Designing a minibinder for a Spy/CpxP family chaperone

The target is a Spy/CpxP family protein refolding chaperone from Prosthecochloris.

Target sequence: MMNTRNSRLTGLLLFGWMMLLPLTMLHAGAGSGPAERGAGGPDAGTRMSRVDAREMFDNLDLSTDQVRKLKTHKMNNRRTIIRLRTELDLLKADMFEAALAGEPDMKQIEGISRQIGDVQARMTLERMKSLIYLRSILTDEQKKVMDSHHLMFSTIDGRGRK

Starting binder sequence: SSFARILFRLNFTDFDDYGAARAFVDEVAANADRLGLSRREIDLLYIIAWVVYDNPNGDADDAELLRR

Here is the predicted structure of the unmutated complex.
Amino acid sequence: MMNTRNSRLTGLLLFGWMMLLPLTMLHAGAGSGPAERGAGGPDAGTRMSRVDAREMFDNLDLSTDQVRKLKTHKMNNRRTIIRLRTELDLLKADMFEAALAGEPDMKQIEGISRQIGDVQARMTLERMKSLIYLRSILTDEQKKVMDSHHLMFSTIDGRGRK
Amino acid sequence: SSFARILFRLNFTDFDDYGAARAFVDEVAANADRLGLSRREIDLLYIIAWVVYDNPNGDADDAELLRR
């Protein structure tokens, strides 16, 4: 088995993401929301539009302490993400100006492009740190409920293809 | 699995904020049966979106999380 968790694995995950596009392109299949929008679904404004954060946490049996840890993490991370997004927006404005100059300087443009990529990489890292933190505060029982119930195992092996 | 693929999309799409990420999860939830997703998986996606993405306008949902 391949042990390369590096660039090759990243490439495979991106291809997997592209394969998901057809599923999430339910809005692309004959337009977004075919007749479901107006015709047969549960009423408009169904349960999905009513989900709030309290319901999410109650369904997973998160303790008050777990919720407070997540809120503290989110508050601590919020300023970092706002700063990175602001820096990204400023770099995009710099790129637009540099690219539309009367005589664009390609070294300047290349430098801005690298800075944009660096900021985007930092934002991705912060999102992954948050996901890892969330998982780290869950009890083993909470993790098992999520992992077991979804489950490669509960799809019943592929030969049966339910 | 469908959940793993949706989880990657939630985290690797550069949504602007929690509201945009939440809208994506709302679409997933509306199609949960087609996607083979359980209720708990949907709830987890909502929590991940809330934890991972910035909420720049002080969402009322944050206030609701503290209310009992």

All structures and binding changes described here are computed predictions, not laboratory measurements.

1. Q: In the starting binder, V51 on helix 3 rests against target L70 and S130. How does V51W change affinity for the target? A: It is predicted to lower it sharply, and the starting design remains the running best. No reliable bound arrangement emerges, so the new contacts are unknown. Tryptophan is probably too bulky for a space that accommodates valine.

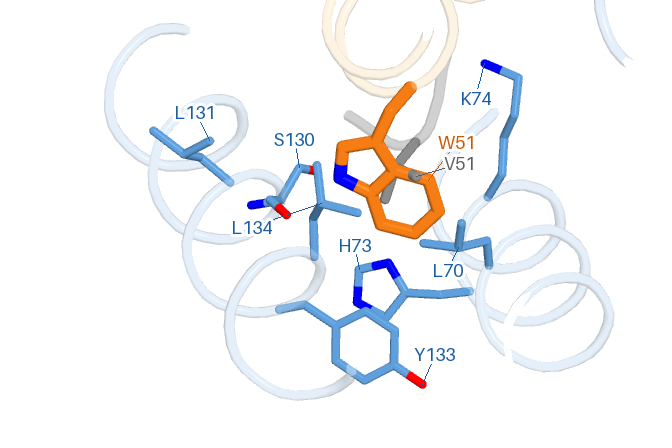
V51W, with the old side chain in gray, the new one in orange, and target residues including L70, K74 and S130 in blue. Here and below, any dashes link polar atoms that lie close in one sampled model; the discussion ignores those that don't recur across predictions.

2. Q: Binder R9 on helix 1 touches target T24, while R40 on helix 3 grazes target N59, L60 and V145. Is the variant with R9L and R40G predicted to bind more strongly? A: No, it appears to bind more weakly, and neither replacement is kept. Its placement on the target is too uncertain to read contacts from. Glycine may destabilize helix 3, but either replacement could be responsible.

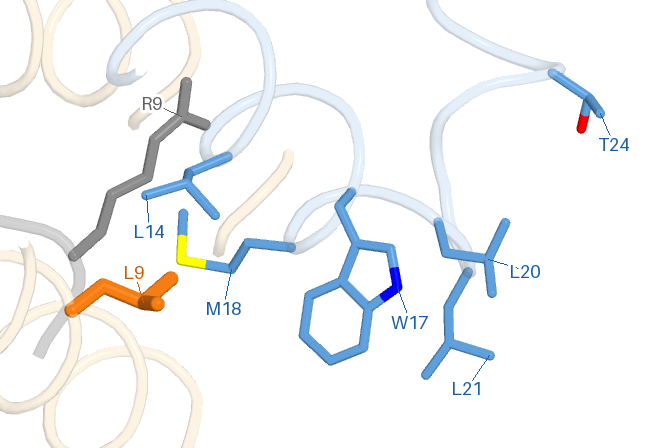
R9L, with target residues including W17, L21 and T24.

3. Q: Binder R40 lies at the edge of target N59, L60 and V145, and loop residue G58 just reaches target R78. How would binding shift if the binder took on R40I and G58E? A: It is predicted not to shift, so the running best stands. I40 settles against target N59 and V145, and E58 forms a salt bridge with target K74. These gains may be offset as the binder moves, parting V52 from target L131 and N55 from target R78.

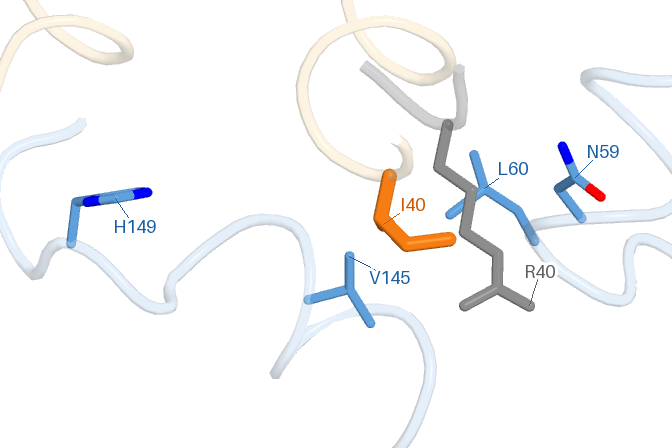
R40I, with target N59, L60, V145 and H149.

4. Q: Binder D43 on helix 3 touches target N59 and hydrogen bonds to it. What is the effect of D43S on affinity? A: Predicted affinity increases, and this design becomes the running best. S43 keeps the hydrogen bond and also meets target M56, while binder A4 reaches target H149 in the adjusted pose. A small, neutral hydroxyl group probably suits the spot beside a hydrophobic methionine better than a charged carboxylate does.

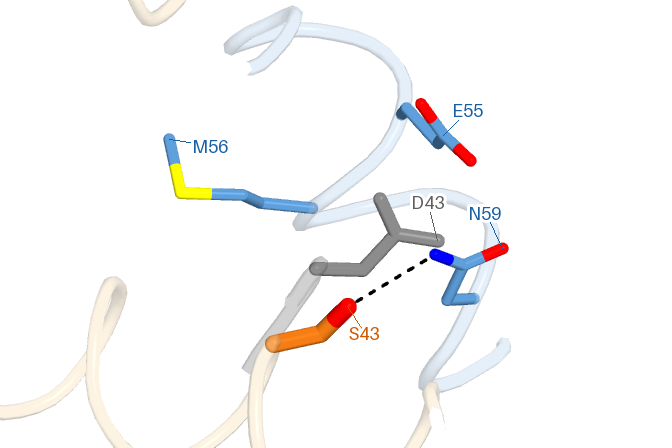
D43S, with target E55, M56 and N59.

5. Q: Binder N11 on helix 1 touches target M128. Binder W50 on helix 3 lies against target F57, L70, K71 and K74, with a backbone hydrogen bond to K74. How do N11E and W50D change affinity? A: They are predicted to lower it, and both are dropped. E11 touches target L131, and D50 has only a salt bridge with target K74. A charge pair probably cannot replace the broad packing of tryptophan, although N11E may share the blame.

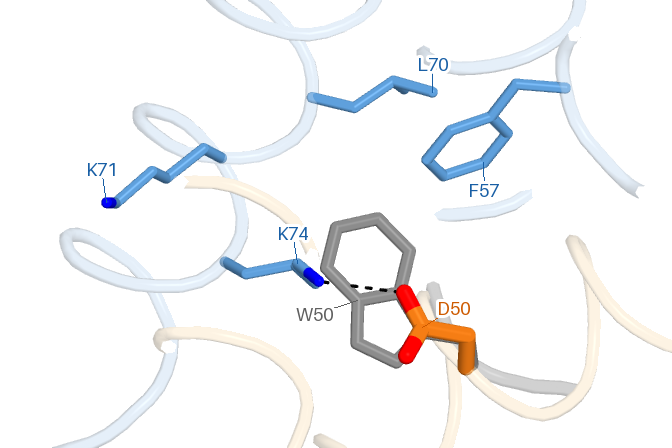
W50D, with target F57, L70, K71 and K74.

6. Q: Binder L7 on helix 1 brushes target M146, and A23 on helix 2 has no lasting contact with the target. Is the variant with L7M and A23R predicted to bind more strongly? A: Yes, it appears to, and it becomes the running best. The pose changes, but neither new side chain touches the target consistently, so the contacts do not explain the gain.

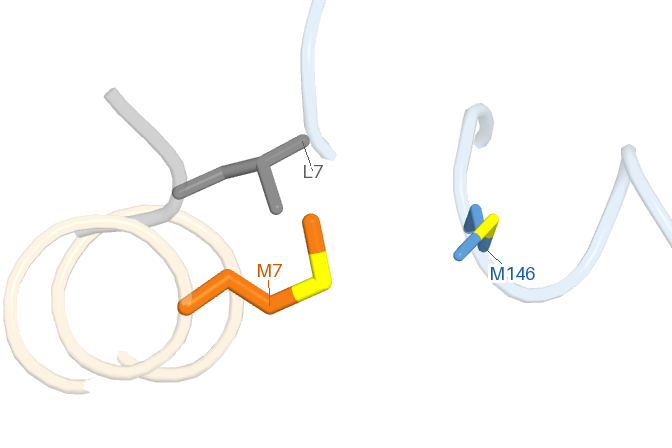
L7M, with target M146.

7. Q: Binder A29 on helix 2 and A60 on helix 4 both lack a regular partner on the target. How would binding shift with A29F and A60P? A: It is expected to stay about the same, and this design is set aside. F29 now meets target V51, as does binder Y46, while P60 stays free. Backbone hydrogen bonds form to target R85 and K71, but binder L44 leaves target L60. New contacts need not add up to a better design.

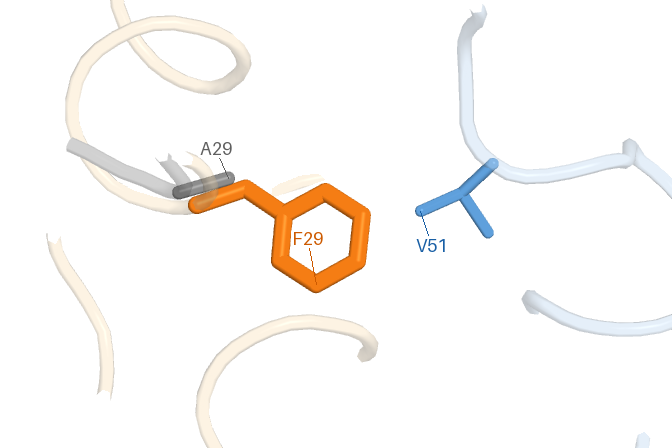
A29F, with target V51.

8. Q: Binder V52 on helix 3 leans on target R127 and L131. What does V52G do to affinity? A: It has no discernible predicted effect, and valine stays. G52 only skims target R127 and S130. As the binder resettles, N11 gains a backbone hydrogen bond to target R127 and F12 meets target T124, which may make up for the missing side chain.

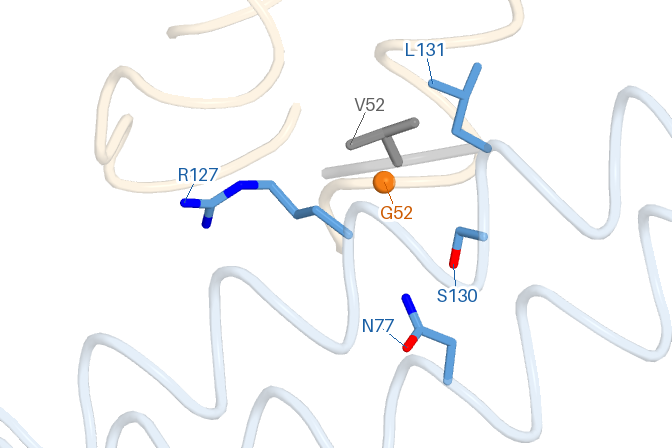
V52G, with target N77, R127, S130 and L131.

9. Q: Binder loop residue D14 forms a salt bridge with target R127, while R34 on helix 2 makes no persistent contact. How do D14E and R34I change affinity? A: They are predicted to leave it about unchanged, and neither is kept. E14 loses the bridge and only grazes target Q120, T124 and R127, and I34 finds no partner. The bridge may be dispensable, or gains elsewhere may compensate, such as a backbone hydrogen bond between binder L65 and target K71.

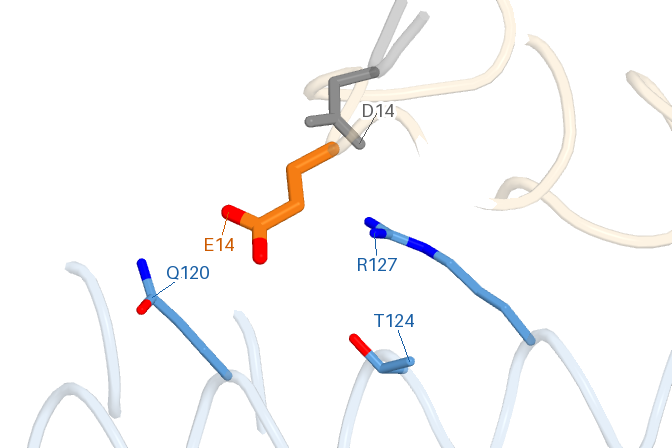
D14E, with target Q120, T124 and R127.

10. Q: On binder helix 3, R39 lightly touches target E55 and N59, and I48 nestles against target L131, L134 and M146. Is the variant with R39K and I48A predicted to bind more strongly? A: No, it appears weaker, so the running best holds. K39 remains marginal, A48 hardly reaches target L131 and L134, and binder R40 loses its bonds to target N59 and D61. Alanine probably leaves a hydrophobic patch underfilled, though I48A is not tested alone.

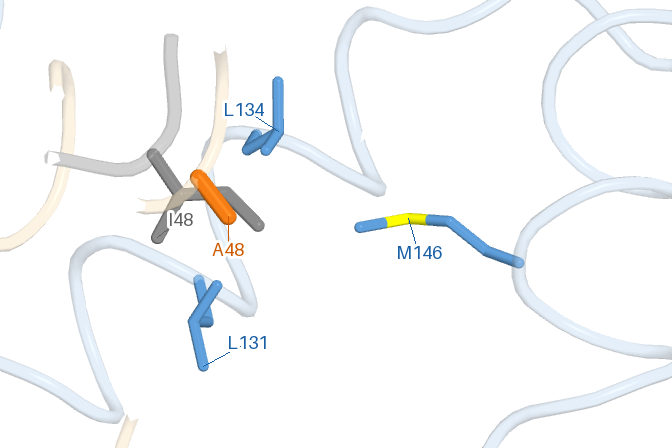
I48A, with target L131, L134 and M146.

11. Q: Binder loop residue D17 has no stable contact, while S43 touches target M56 and hydrogen bonds to target N59. How would binding shift with D17E and S43P? A: It is predicted to weaken greatly, and both replacements are discarded. E17 just reaches target R85. P43 still touches M56 but loses the hydrogen bond, and nearby binder R40 lets go of target N59 and D61. Proline is the likelier cause, since it has no hydrogen bond donor and tends to distort helices, but the two effects are not separated.

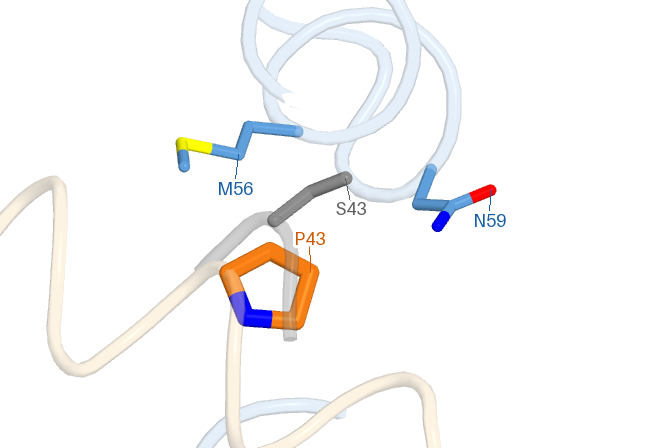
S43P, with target M56 and N59.

12. Q: Binder loop residue D16 holds target R85 through a salt bridge and a backbone hydrogen bond, while L35 on helix 2 does not engage the target. What is the effect of D16E and L35M on affinity? A: The prediction shows no clear effect, and the running best is unchanged. E16 only brushes R85, and M35 remains unengaged. Binder D54 takes up a salt bridge with R85, which may cover the loss.

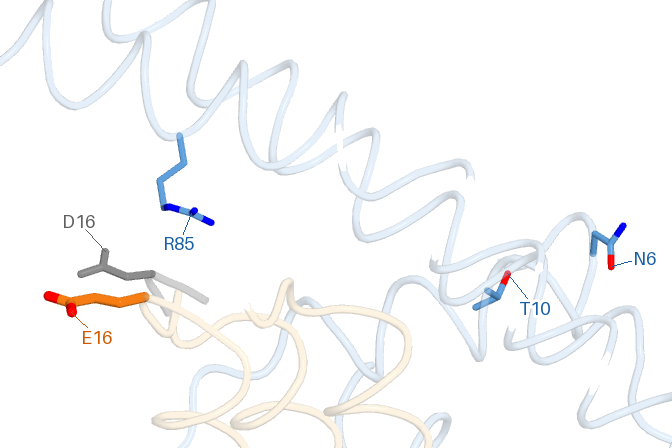
D16E, with target N6, T10 and R85.

13. Q: In the running best, neither loop residue N55 nor A60 on helix 4 keeps a contact with the target. How do N55S and A60P change affinity? A: They are predicted to raise it, and both join the running best. S55 hydrogen bonds to target K74, P60 stays free, and binder L65 gains a backbone hydrogen bond to target K71. A60P brings no gain in design 7, which points toward the serine, although the accompanying A29F there clouds the comparison.

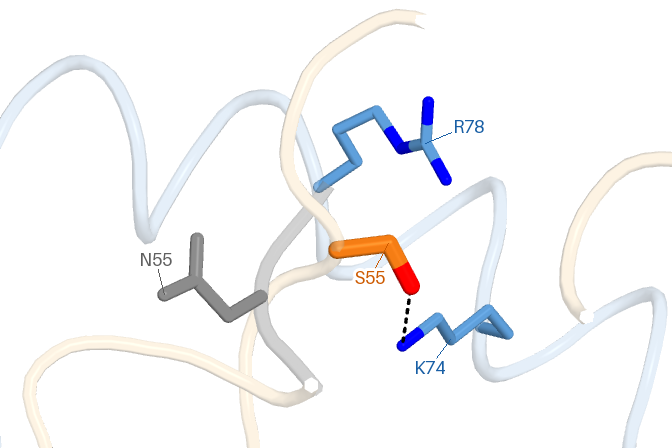
N55S, with target K74 and R78.

14. Q: Binder R22 on helix 2 sits near the like charge of target R50. Binder R40 hydrogen bonds to the backbone of target N59 and L60 and forms a salt bridge with target D61. Is the variant with R22P and R40Y predicted to bind more strongly? A: No, it appears to bind more weakly and is not kept. P22 has no lasting contact, while Y40 lies against target N59, L60, V145, M146 and H149 and hydrogen bonds to the M146 backbone. Losing arginine's polar bonds, or placing proline in helix 2, may outweigh that packing.

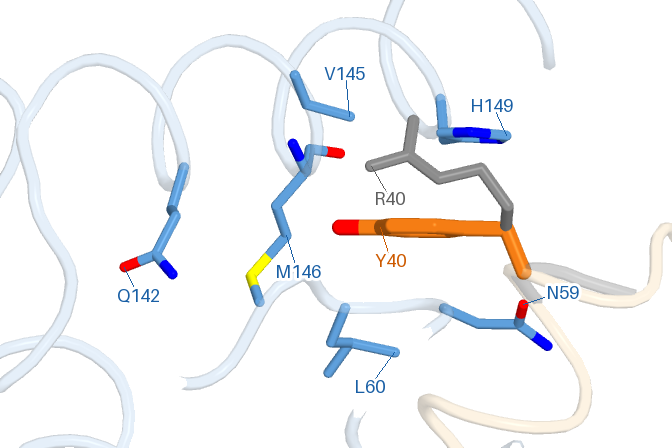
R40Y, with the old binder laid onto the new pose and target residues including N59, V145, M146 and H149.

15. Q: Binder N11 touches target M128, and L44 on helix 3 rests on target V145 and M146. How would binding shift if the binder took on N11L and L44M? A: It is predicted to strengthen, making this design the running best. L11 meets target L131 and forms a backbone hydrogen bond to target R127. M44 keeps leucine's partners and extends to target L60 and L138. Both replacements plausibly improve coverage of hydrophobic surface, so neither can take sole credit.

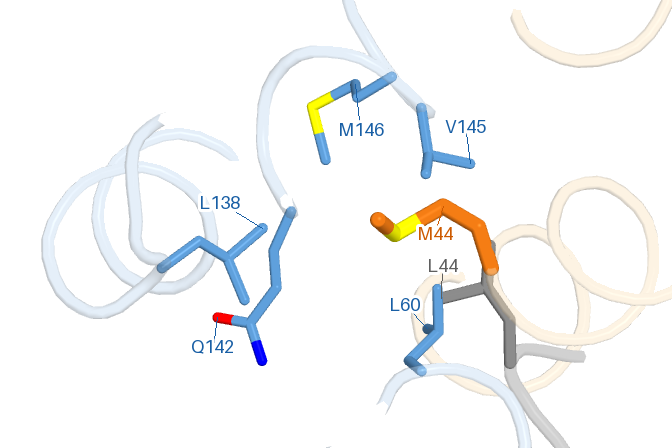
L44M, with target L60, L138, Q142, V145 and M146.

16. Q: Binder F3 on helix 1 contacts target M146 and H149. Binder loop residue Y53 lies against target R127 and has a backbone hydrogen bond to target K74. What do F3Y and Y53E do to affinity? A: Predicted affinity falls steeply, and both are dropped. Y3 trades M146 for target H150, E53 leaves R127 and scarcely reaches K74, and binder S55 loses its bond to K74 too. The loop may need its aromatic ring more than an added negative charge, though F3Y could also contribute.

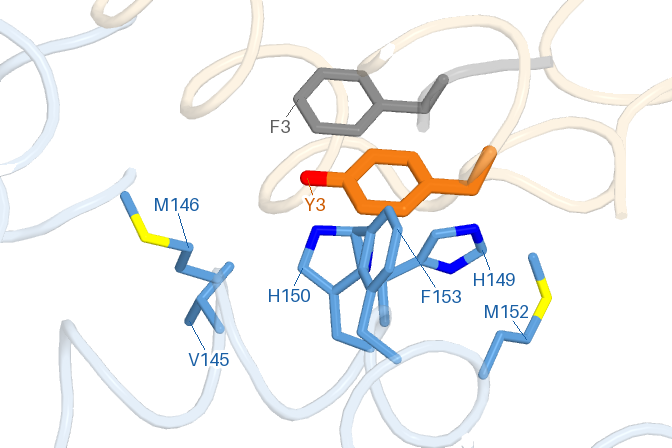
F3Y, with target residues including M146, H149 and H150.

17. Q: Binder D61 on helix 4 makes only glancing contact with target A53. How does D61F change affinity? A: It is expected to leave it about the same, so aspartate stays. F61 fits against target A53 and F57, but in the altered pose binder F3, F12 and R40 lose their respective contacts with target M146, M128 and D61. The local gain and the distant losses may cancel.

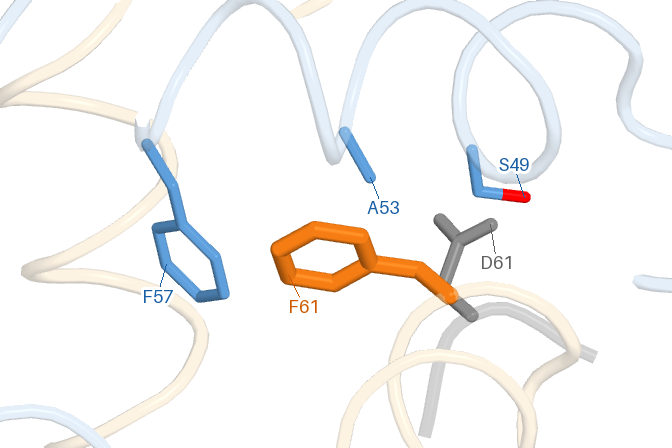
D61F, with the old binder laid onto the new pose and target S49, A53 and F57.

18. Q: Binder F24 on helix 2 has no consistent target contact, while E64 on helix 4 touches target A53 and R54 and forms a salt bridge with R54. Is the variant with F24L and E64A predicted to bind more strongly? A: No, it appears comparable, and the running best stands. L24 finds no partner, and A64 touches target R50 instead. The salt bridge seems to add little, as is common for charge pairs exposed to water.

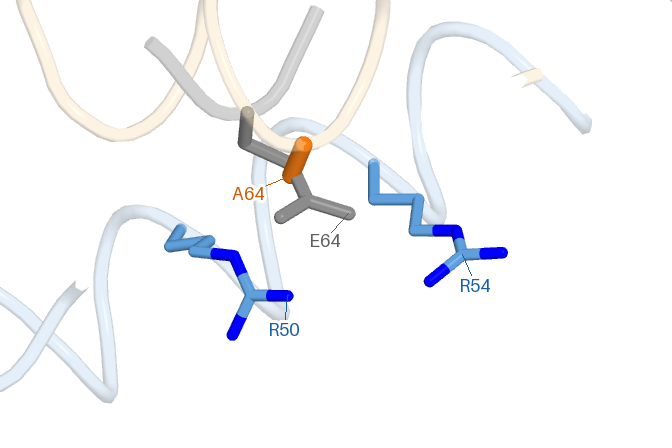
E64A, with the old binder laid onto the new pose and target R50 and R54.

The best design overall is design 15, which carries L7M, N11L, A23R, D43S, L44M, N55S and A60P. It is predicted to bind far better than the starting binder, and its interface is modelled with confidence.

Final binder sequence: SSFARIMFRLLFTDFDDYGAARRFVDEVAANADRLGLSRREISMLYIIAWVVYDSPNGDPDDAELLRR

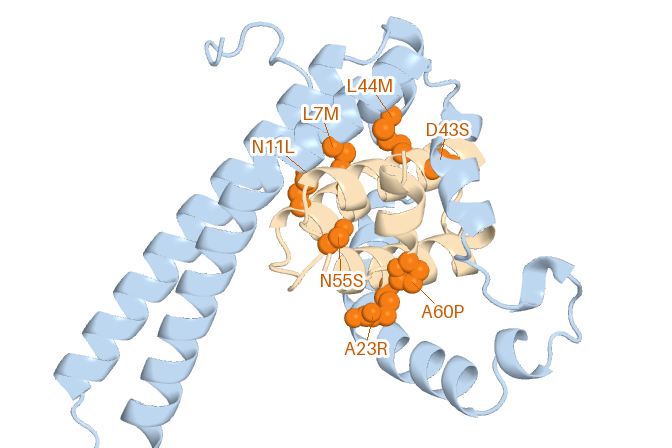
The final complex, with the target in pale blue, the binder in pale orange, and the side chains that differ from the start as orange spheres.

For this target, the predictions favor an interface centered on the hydrophobic face of binder helix 3. M44 reaches target L60, L138, V145 and M146, and I47 covers target M56, F57, L60 and L134. I48 meets target L131 and M146, while W50 spreads across target F57, L70, K71 and K74. These positions appear to want sizable nonpolar side chains, whereas binder position 51 favors compact valine over tryptophan. On helix 1, F3, M7 and L11 extend the packing over target M146 and L131.

Around that core, the predictions favor small, neutral hydrogen bonding groups: serine at binder position 43 for target N59 and, less certainly, serine at 55 for target K74. They also lean toward keeping binder R40 beside target N59 and D61, and aromatic Y53 against target R127. The salt bridges of binder D14, D16 and E64 can each be lost with little predicted cost, and added phenylalanines at 29 or 61 bring no clear benefit.

The predictions argue most directly against great bulk at binder position 51. With less certainty, because these replacements come in pairs, they also disfavor shrinking I48, exchanging W50 or Y53 for an acidic residue, and putting proline at 22 or 43 or glycine at 40, where the binder is helical.